Engineer: The target is a bacterial S-adenosylmethionine tRNA ribosyltransferase, possibly just one domain, and the site spans helices, a strand and loops. The binder is an antibody Fv, numbered sequentially along each chain.

Target: MDGGARLEQAIGELLDLRRPGTTICPSEAARRVDPAEWRELMPAARAAAGRLAAAGQVEVTQGGVVVDVATARGPVRIRRPEG

Starting design: VH: EVQLVESGGGLVQPGGSLRLSCAASGFTFSRHAMNWVRQAPGKGLEWVGEIKNKANGGTTHYAESVKGRFTISRDDSKNSLYLQMNSLKTEDTAVYYCARLNIWRKYKGGKIRWFDPWGQGTTVTVSS VL: DIVMTQTPLSLSVTPGQPASISCKSSQSLVHKNGGTGLNWVLQKPGQSPQRLIYEASIRASGVPDRFSGSGSGTDFTLKISRVEAEDVGVYYCMQLLSPPTFGQGTKLEIK

Co-folded model of the target and the binder:
């Protein structure tokens, strides 16, 4: 499986395991895909979150505020869209 | 803090009218469907109706017991939900709650739906 | 409309003992896509209803782990492993498929 597609799948699976209304960070998806080398996956994990956000499947947040992961600086959270 | 606060309850005669308000704060009101639920004295909960958010058509649906007499509306600019009650009957006597619908759309499987929060309620008494 | 039937309608429990409440729906709540829409709410004396369990088994934030929900199809159960004084109130099952309907409520009291 393509690494970017696996990271998107990991994000979806992790969010389904959480209680509704909670968040995950990109490192959780990276660790799910490759526990040993997860740090090397961090740029890809953030990019995967960005693609899911562009498709309307998640929101990327900082301090509860939706941000664009491509321009955001520092740690971000991933959640299902409010509704 | 996410809050819903109902107001506008009171005493009214059968055949009269009353308008309830529900003021929302602490969340993006325009993204949520909203509901009215009532509770007659000493009785259980009864759903009254819903109004969907604009993105889902803004449509309303009502319990059969109130259809044609009650109208739900919303004003997203004021974060407010309304219930217009006409042709009131004694069986409409109840505490009226507003409730926010939440939907969580899973990656696999269906949607998870729940009401949270509920307001504190406002009392309507229909009596001659 | 989907009729929700709760049993018992009243329950008196010694503190520390378990409690179990049944909720049965007149038609299956399981959809092809997996959602049930089954919720439990608690109304404590003098208060408005508050969330307790959604999707039959998911505890709402802040709900103690002594509460658990289970079931599928038409048969659902709420269990409290050890009842405490703060658990007093009326428990309602409800379904949010369409249109929303509630069980009659189960009043939990401490004896």
């Amino acid at each position: 499986m393509d690494g970017g597609a696996r990271l998107e799948q990991a994000i979806g699976e992790l969010l389904d395991l959480r209680r509704p209304g909670t968040t995950i960070c990109p490192s959780e998806a990276a660790r799910r895909v490759d526990p040993a080398e997860w740090r090397e996956l961090m740029p890809a994990a953030r990019a995967a979150a960005g693609r899911l956000a562009a498709a309307g499947q998640v929101e990327v947040t900082q301090g509860g505020v939706v941000v664009d992961v491509a321009t955001a600086r520092g740690p971000v959270r991933i959640r299902r869209p409010e509704g | 803090e996410v809050q819903l606060v109902e107001s506008g309850g009171g005493l009214v005669q059968p055949g009269g009218s009353l308008r309830l308000s529900c003021a929302a704060s602490g969340f993006t009101f325009s993204r949520h469907a909203m509901n009215w639920v009532r509770q007659a004295p000493g009785k259980g909960l009864e759903w009254v109706g819903e109004i969907k958010n604009k993105a889902n058509g803004g449509t309303t649906h009502y319990a059969e017991s109130v259809k044609g007499r009650f109208t739900i509306s919303r004003d997203d600019s004021k974060n407010s939900l309304y219930l217009q009650m006409n042709s009131l009957k004694t069986e409409d006597t109840a505490v009226y709650y507003c409730a926010r619908l939440n939907i969580w759309r899973k990656y696999k499987g269906g949607k998870i739906r729940w009401f949270d929060p509920w307001g504190q309620g406002t009392t309507v008494t229909v009596s001659s | 409309d989907i009729v929700m039937t709760q049993t018992p309608l009243s329950l008196s429990v010694t503190p520390g003992q378990p409690a179990s409440i049944s909720c049965k729906s007149s038609q299956s709540l399981v959809h092809k896509n997996g959602g049930t829409g089954l919720n439990w709410v608690l109304q404590k004396p003098g208060q408005s209803p508050q969330r307790l369990i959604y999707e039959a088994s998911i505890r709402a934030s802040g709900v103690p782990d002594r509460f658990s929900g289970s079931g599928s199809g038409t048969d659902f159960t709420l269990k409290i492993s050890r009842v405490e004084a703060e658990d007093v109130g009326v428990y309602y099952c409800m379904q949010l498929l369409s249109p929303p309907t509630f069980g009659q409520g189960t009043k939990l009291e401490i004896k």

Analyst: Every structure and binding outcome here comes from prediction, not measurement. Binder residues are marked heavy or light; all others belong to the target.

Engineer: The first step is light Y54G, at a framework tyrosine resting on target P20. Does it reduce the binder's modelled hold?

Analyst: Yes, the predicted hold is reduced, and the starting design remains the incumbent, our best so far. No reliable pose emerges, but glycine probably leaves the proline less covered.

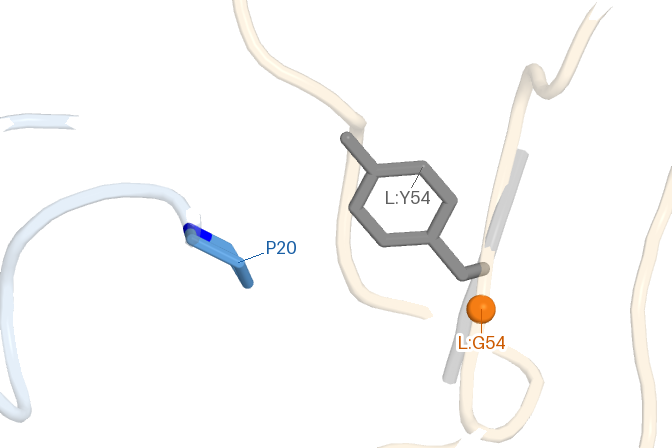
Light Y54G is shown beside target P20, with the old side chain gray, the new one orange and the target blue. Dashes in these pictures mark polar contacts in a single prediction; the description keeps to bonds found in a majority of the models.

Engineer: Heavy H32 hydrogen-bonds to target E82 and touches G83. Heavy Y107 lies against Q9 and G12, its backbone bonding to D16. Is predicted binding gained or reduced with heavy H32D and Y107K?

Analyst: Reduced, in the prediction, with uncertain placement. Aspartate may repel E82, and lysine lacks the ring's packing surface; either could be responsible.

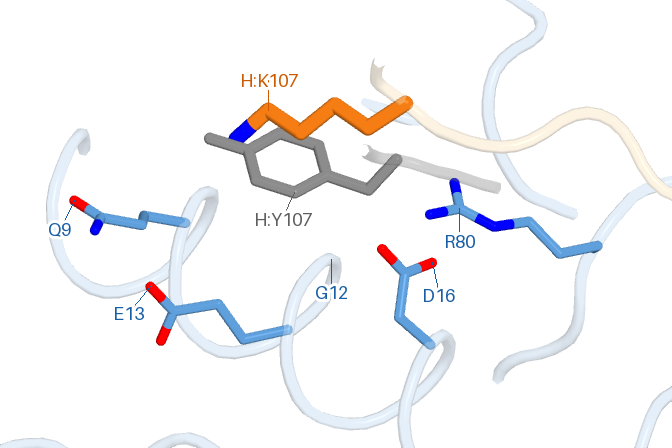
Heavy Y107K is overlaid on the earlier pose near target Q9, G12 and D16.

Engineer: Heavy I103 grazes target G83, and heavy I112 meets P20. Is the variant with heavy I103L and I112P expected to bind less well than the incumbent?

Analyst: Yes, weaker binding is predicted. The new contacts are unresolved, though proline could distort the CDR-H3 loop carrying both changes.

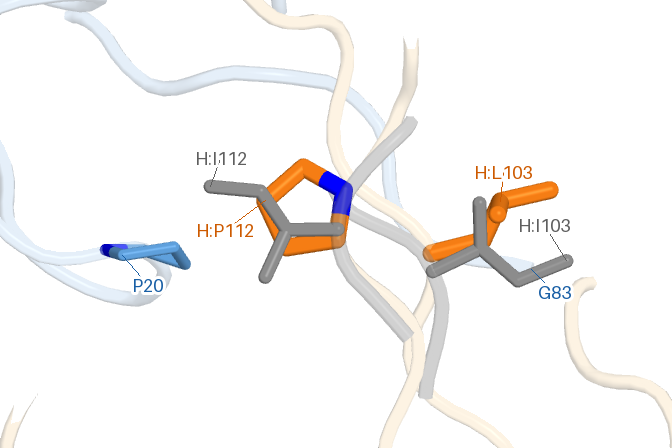
Heavy I103L and I112P appear with target P20 and G83.

Engineer: Heavy R31 forms a salt bridge with target E59 and touches E82. Does heavy R31Y, with heavy Y107N at the ring beside G12, loosen the predicted hold?

Analyst: Yes, the modelled hold is looser, with no dependable pose. Losing either the charge pair or the ring could explain it.

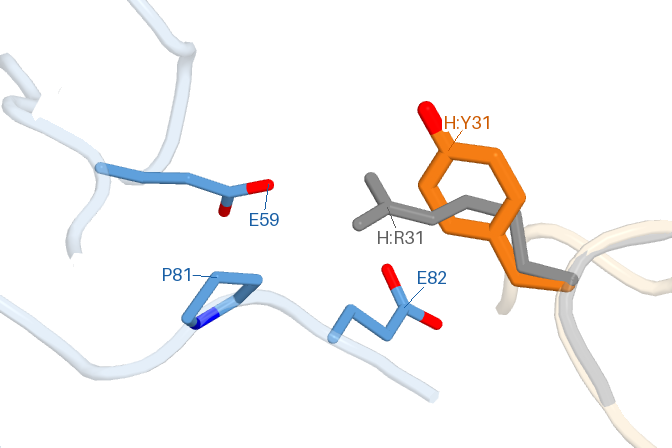
Heavy R31Y is overlaid on the earlier pose near target E59 and E82.

Engineer: Heavy Y107L and I112F replace the side chains against target G12 and P20, respectively. Is modelled binding gained or reduced?

Analyst: Predicted binding is reduced. The geometry is uncertain, but both replacements are hydrophobic, suggesting that shape matters too.

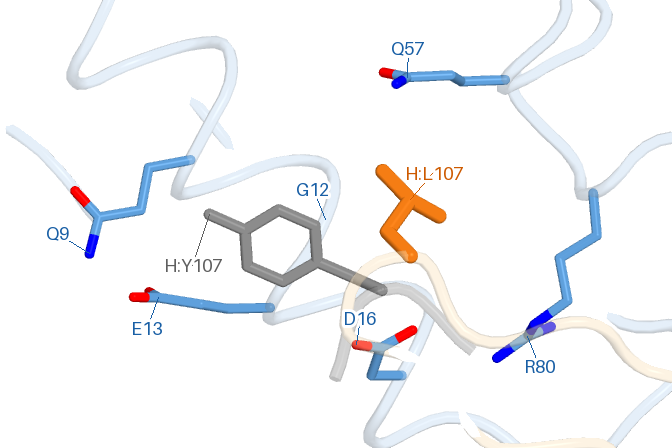
Heavy Y107L appears with target Q9, G12 and D16.

Engineer: Heavy Y107F removes only the hydroxyl from the ring against target Q9 and G12. Is weaker binding predicted?

Analyst: No, better binding is expected, and this becomes the incumbent. Heavy F107 keeps G12 and the backbone bond to D16, and now reaches L52, Q57, V58 and R80, although heavy W104 loses L15. Without a hydroxyl to bury, the ring probably settles more easily into this partly hydrophobic pocket.

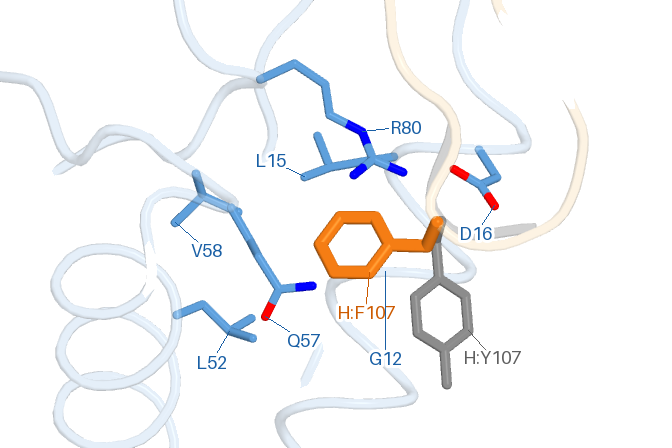
Heavy Y107F appears among target G12, L52, Q57, V58 and R80.

Engineer: Heavy R100 has no stable target contact. Light R59 bonds through its backbone to target R19, bringing like charges close. Do heavy R100F and light R59I reduce the computed hold?

Analyst: Yes, the predicted hold is greatly reduced, and no trustworthy pose remains. Any relief of repulsion seems outweighed, perhaps because one of these arginines supports loop shape.

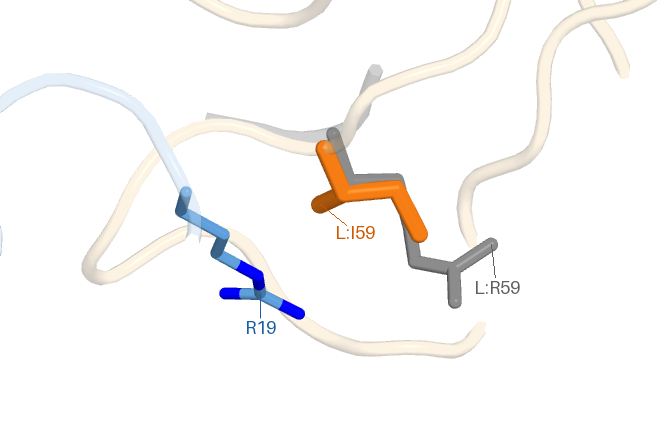
Light R59I is shown beside target R19.

Engineer: Heavy I103 still grazes target G83, and the backbone of heavy K108 bonds to D16. Is predicted binding gained or reduced with heavy I103T and K108S?

Analyst: Gained, as modelled, and both carry forward. Heavy T103 makes a backbone-to-backbone hydrogen bond with G83, while heavy S108 adds a side-chain bond to D16, its hydroxyl suiting the carboxylate. Light R59 loses its bond to R19, but the additions plausibly outweigh that. Neither change earns separate credit.

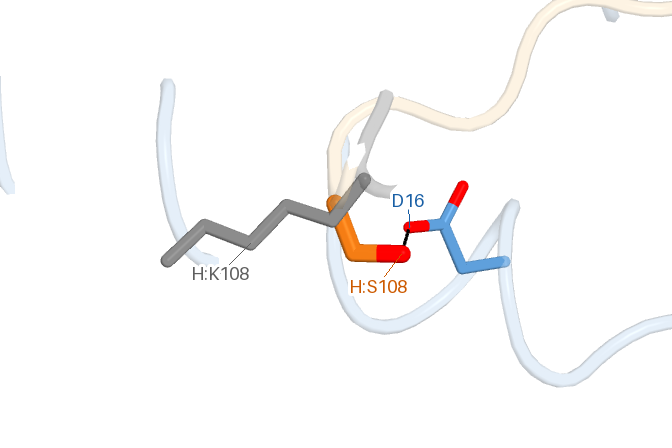
Heavy K108S is shown beside target D16.

Engineer: Heavy W104 covers target R19, P20, G21 and R80, and heavy K106 leans on D16. Is the variant with heavy W104V and K106H expected to bind less well?

Analyst: Yes, weaker binding is predicted. Valine retains only P20 and R80, histidine stays against D16, and heavy I112 picks up contact with P20. Reduced coverage or lost positive charge may be the cost.

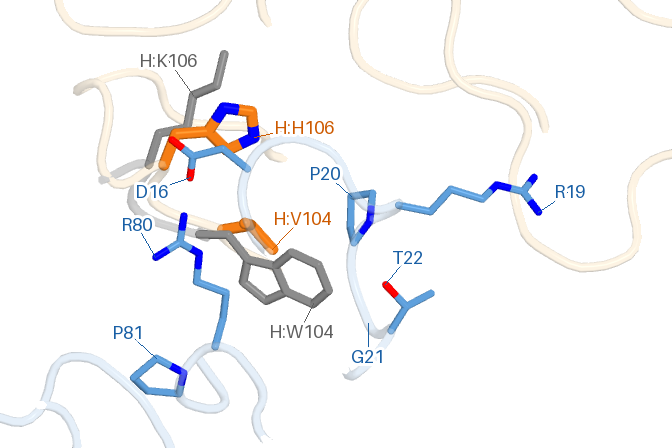
Heavy W104V and K106H appear with target D16, R19, P20, G21 and R80.

Engineer: Heavy F107 nestles against target G12, L52, Q57 and V58. Does heavy F107M reduce the predicted hold?

Analyst: Yes, the computed hold drops sharply, leaving placement uncertain. Flexible methionine apparently cannot substitute for a flat, rigid ring.

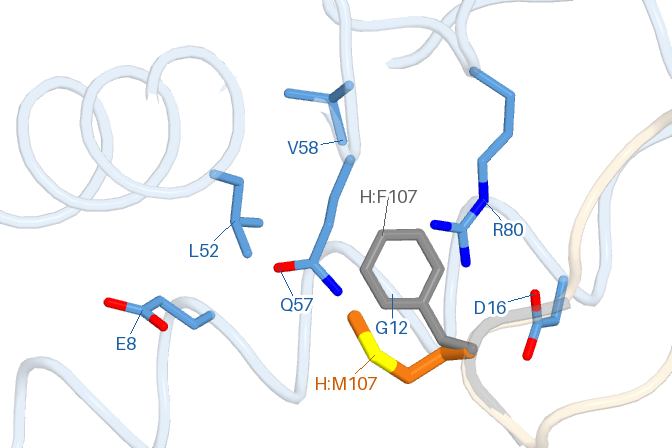
Heavy F107M appears among target G12, L52, Q57 and V58.

Engineer: Heavy H32T replaces the histidine bonded to target E82, and light Y54F trims the tyrosine on P20. Is computed binding gained or reduced?

Analyst: Greatly reduced, by prediction, with no reliable pose. Threonine may be too short to reach E82, or the tyrosine hydroxyl may matter.

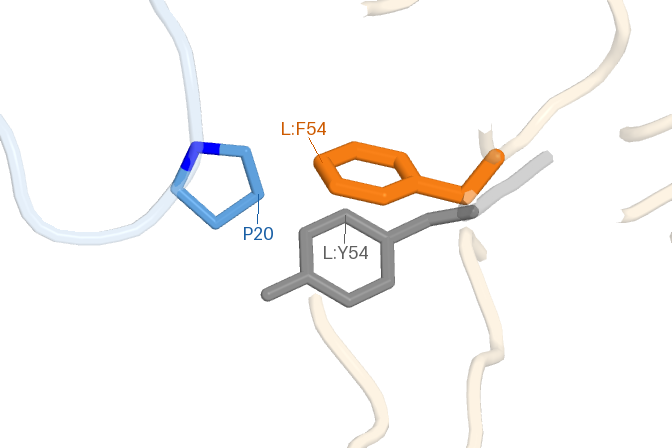
Light Y54F is shown beside target P20.

Engineer: Heavy N102 just brushes target G83, while heavy K106 rests on D16. Would heavy N102R with K106L be expected to bind less well than the incumbent?

Analyst: Yes, much weaker binding is predicted. Both replacements keep the same contacts, so those don't explain it. Removing a positive charge beside D16 might contribute.

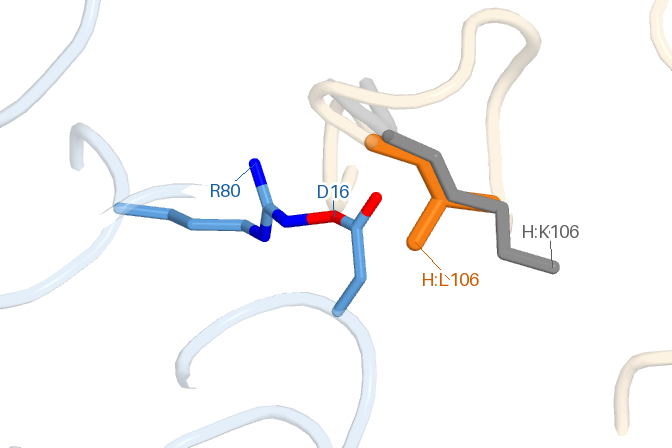
Heavy K106L appears with target D16 and R80.

Engineer: Heavy H32Y changes the histidine against target E82 and G83, and light G35N changes a CDR-L1 residue without lasting contact. Do they reduce the modelled hold?

Analyst: No, the predicted hold becomes firmer, and both join the incumbent. Heavy Y32 keeps the E82 hydrogen bond and touches both residues; light N35 remains unengaged. The larger ring may fit better, though its effect isn't isolated.

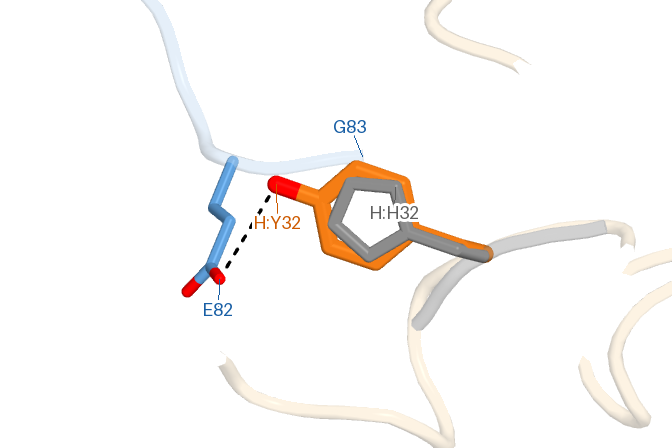
Heavy H32Y appears with target E82 and G83.

Engineer: Is predicted binding gained or reduced with heavy K106H alone, replacing the lysine against target D16?

Analyst: Reduced, as computed. Histidine still meets D16, but heavy W104 loses its own contact there. Mostly neutral histidine, like leucine, probably complements aspartate less well than lysine does.

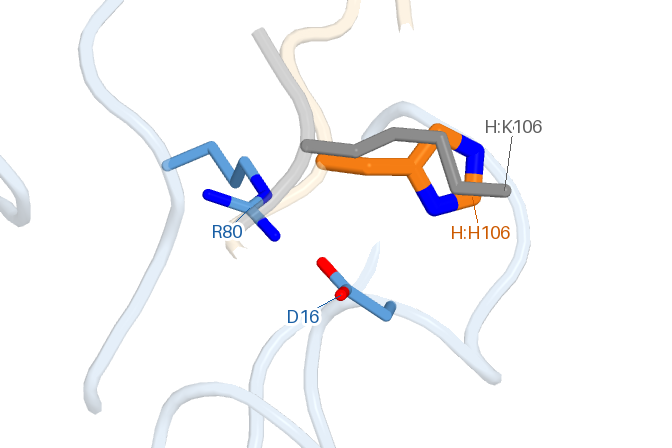
Heavy K106H appears with target D16 and R80.

Engineer: Heavy F27 skims target E82, and heavy F107 now contacts G12, L15, L52, Q57 and V58. Is the variant with heavy F27L and F107S expected to bind less well?

Analyst: Yes, far weaker binding is predicted, without a settled pose. Small, polar serine probably leaves the pocket empty, although heavy F27L may also hurt.

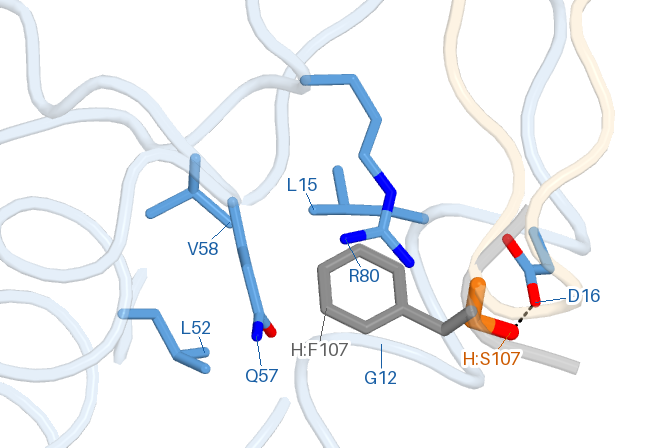
Heavy F107S appears among target G12, L15, L52, Q57 and V58.

Engineer: Neither heavy N56 in CDR-H2 nor light H31 in CDR-L1 consistently touches the target. Do heavy N56K and light H31T reduce the predicted hold?

Analyst: No, the modelled hold becomes firmer, and both are kept. Neither new residue makes a stable contact, and heavy F107 loses L52, so the contacts leave this gain unexplained.

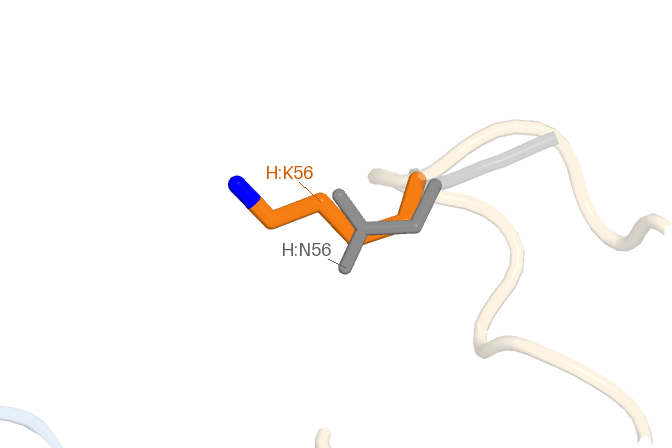
Heavy N56K is shown with no target residue close enough to draw.

Engineer: Which design is best overall?

Analyst: That incumbent, predicted to bind far better than the start, with a confidently modelled interface. It carries heavy H32Y, N56K, I103T, Y107F and K108S, plus light H31T and G35N.

Final design: VH: EVQLVESGGGLVQPGGSLRLSCAASGFTFSRYAMNWVRQAPGKGLEWVGEIKNKAKGGTTHYAESVKGRFTISRDDSKNSLYLQMNSLKTEDTAVYYCARLNTWRKFSGGKIRWFDPWGQGTTVTVSS VL: DIVMTQTPLSLSVTPGQPASISCKSSQSLVTKNGNTGLNWVLQKPGQSPQRLIYEASIRASGVPDRFSGSGSGTDFTLKISRVEAEDVGVYYCMQLLSPPTFGQGTKLEIK

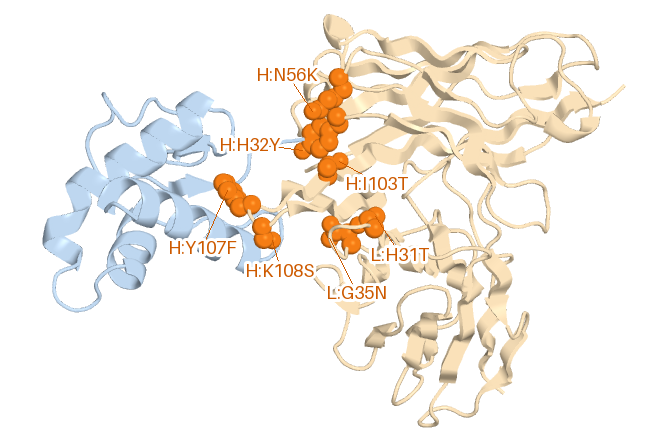
The final complex shows the target pale blue, the binder pale orange and side chains differing from the start as orange spheres.

Engineer: What does this target want from a binder?

Analyst: The predictions most clearly favor phenylalanine at heavy 107, against target G12, L15, Q57 and V58, and positively charged lysine at heavy 106 beside D16. Paired changes also support a small hydrogen-bond donor at heavy 108 for D16, threonine at heavy 103 with its backbone meeting G83, and tyrosine at heavy 32 for E82.

They favor keeping heavy R31 paired with target E59, and aromatic cover over P20 from heavy W104 and light Y54, alongside the untested heavy W114. Light R59 again offers its backbone to R19 in the final model. They disfavor nonaromatic residues at heavy 107, neutral ones at heavy 106 and glycine at light 54, and, less certainly, short side chains at heavy 32 or 104.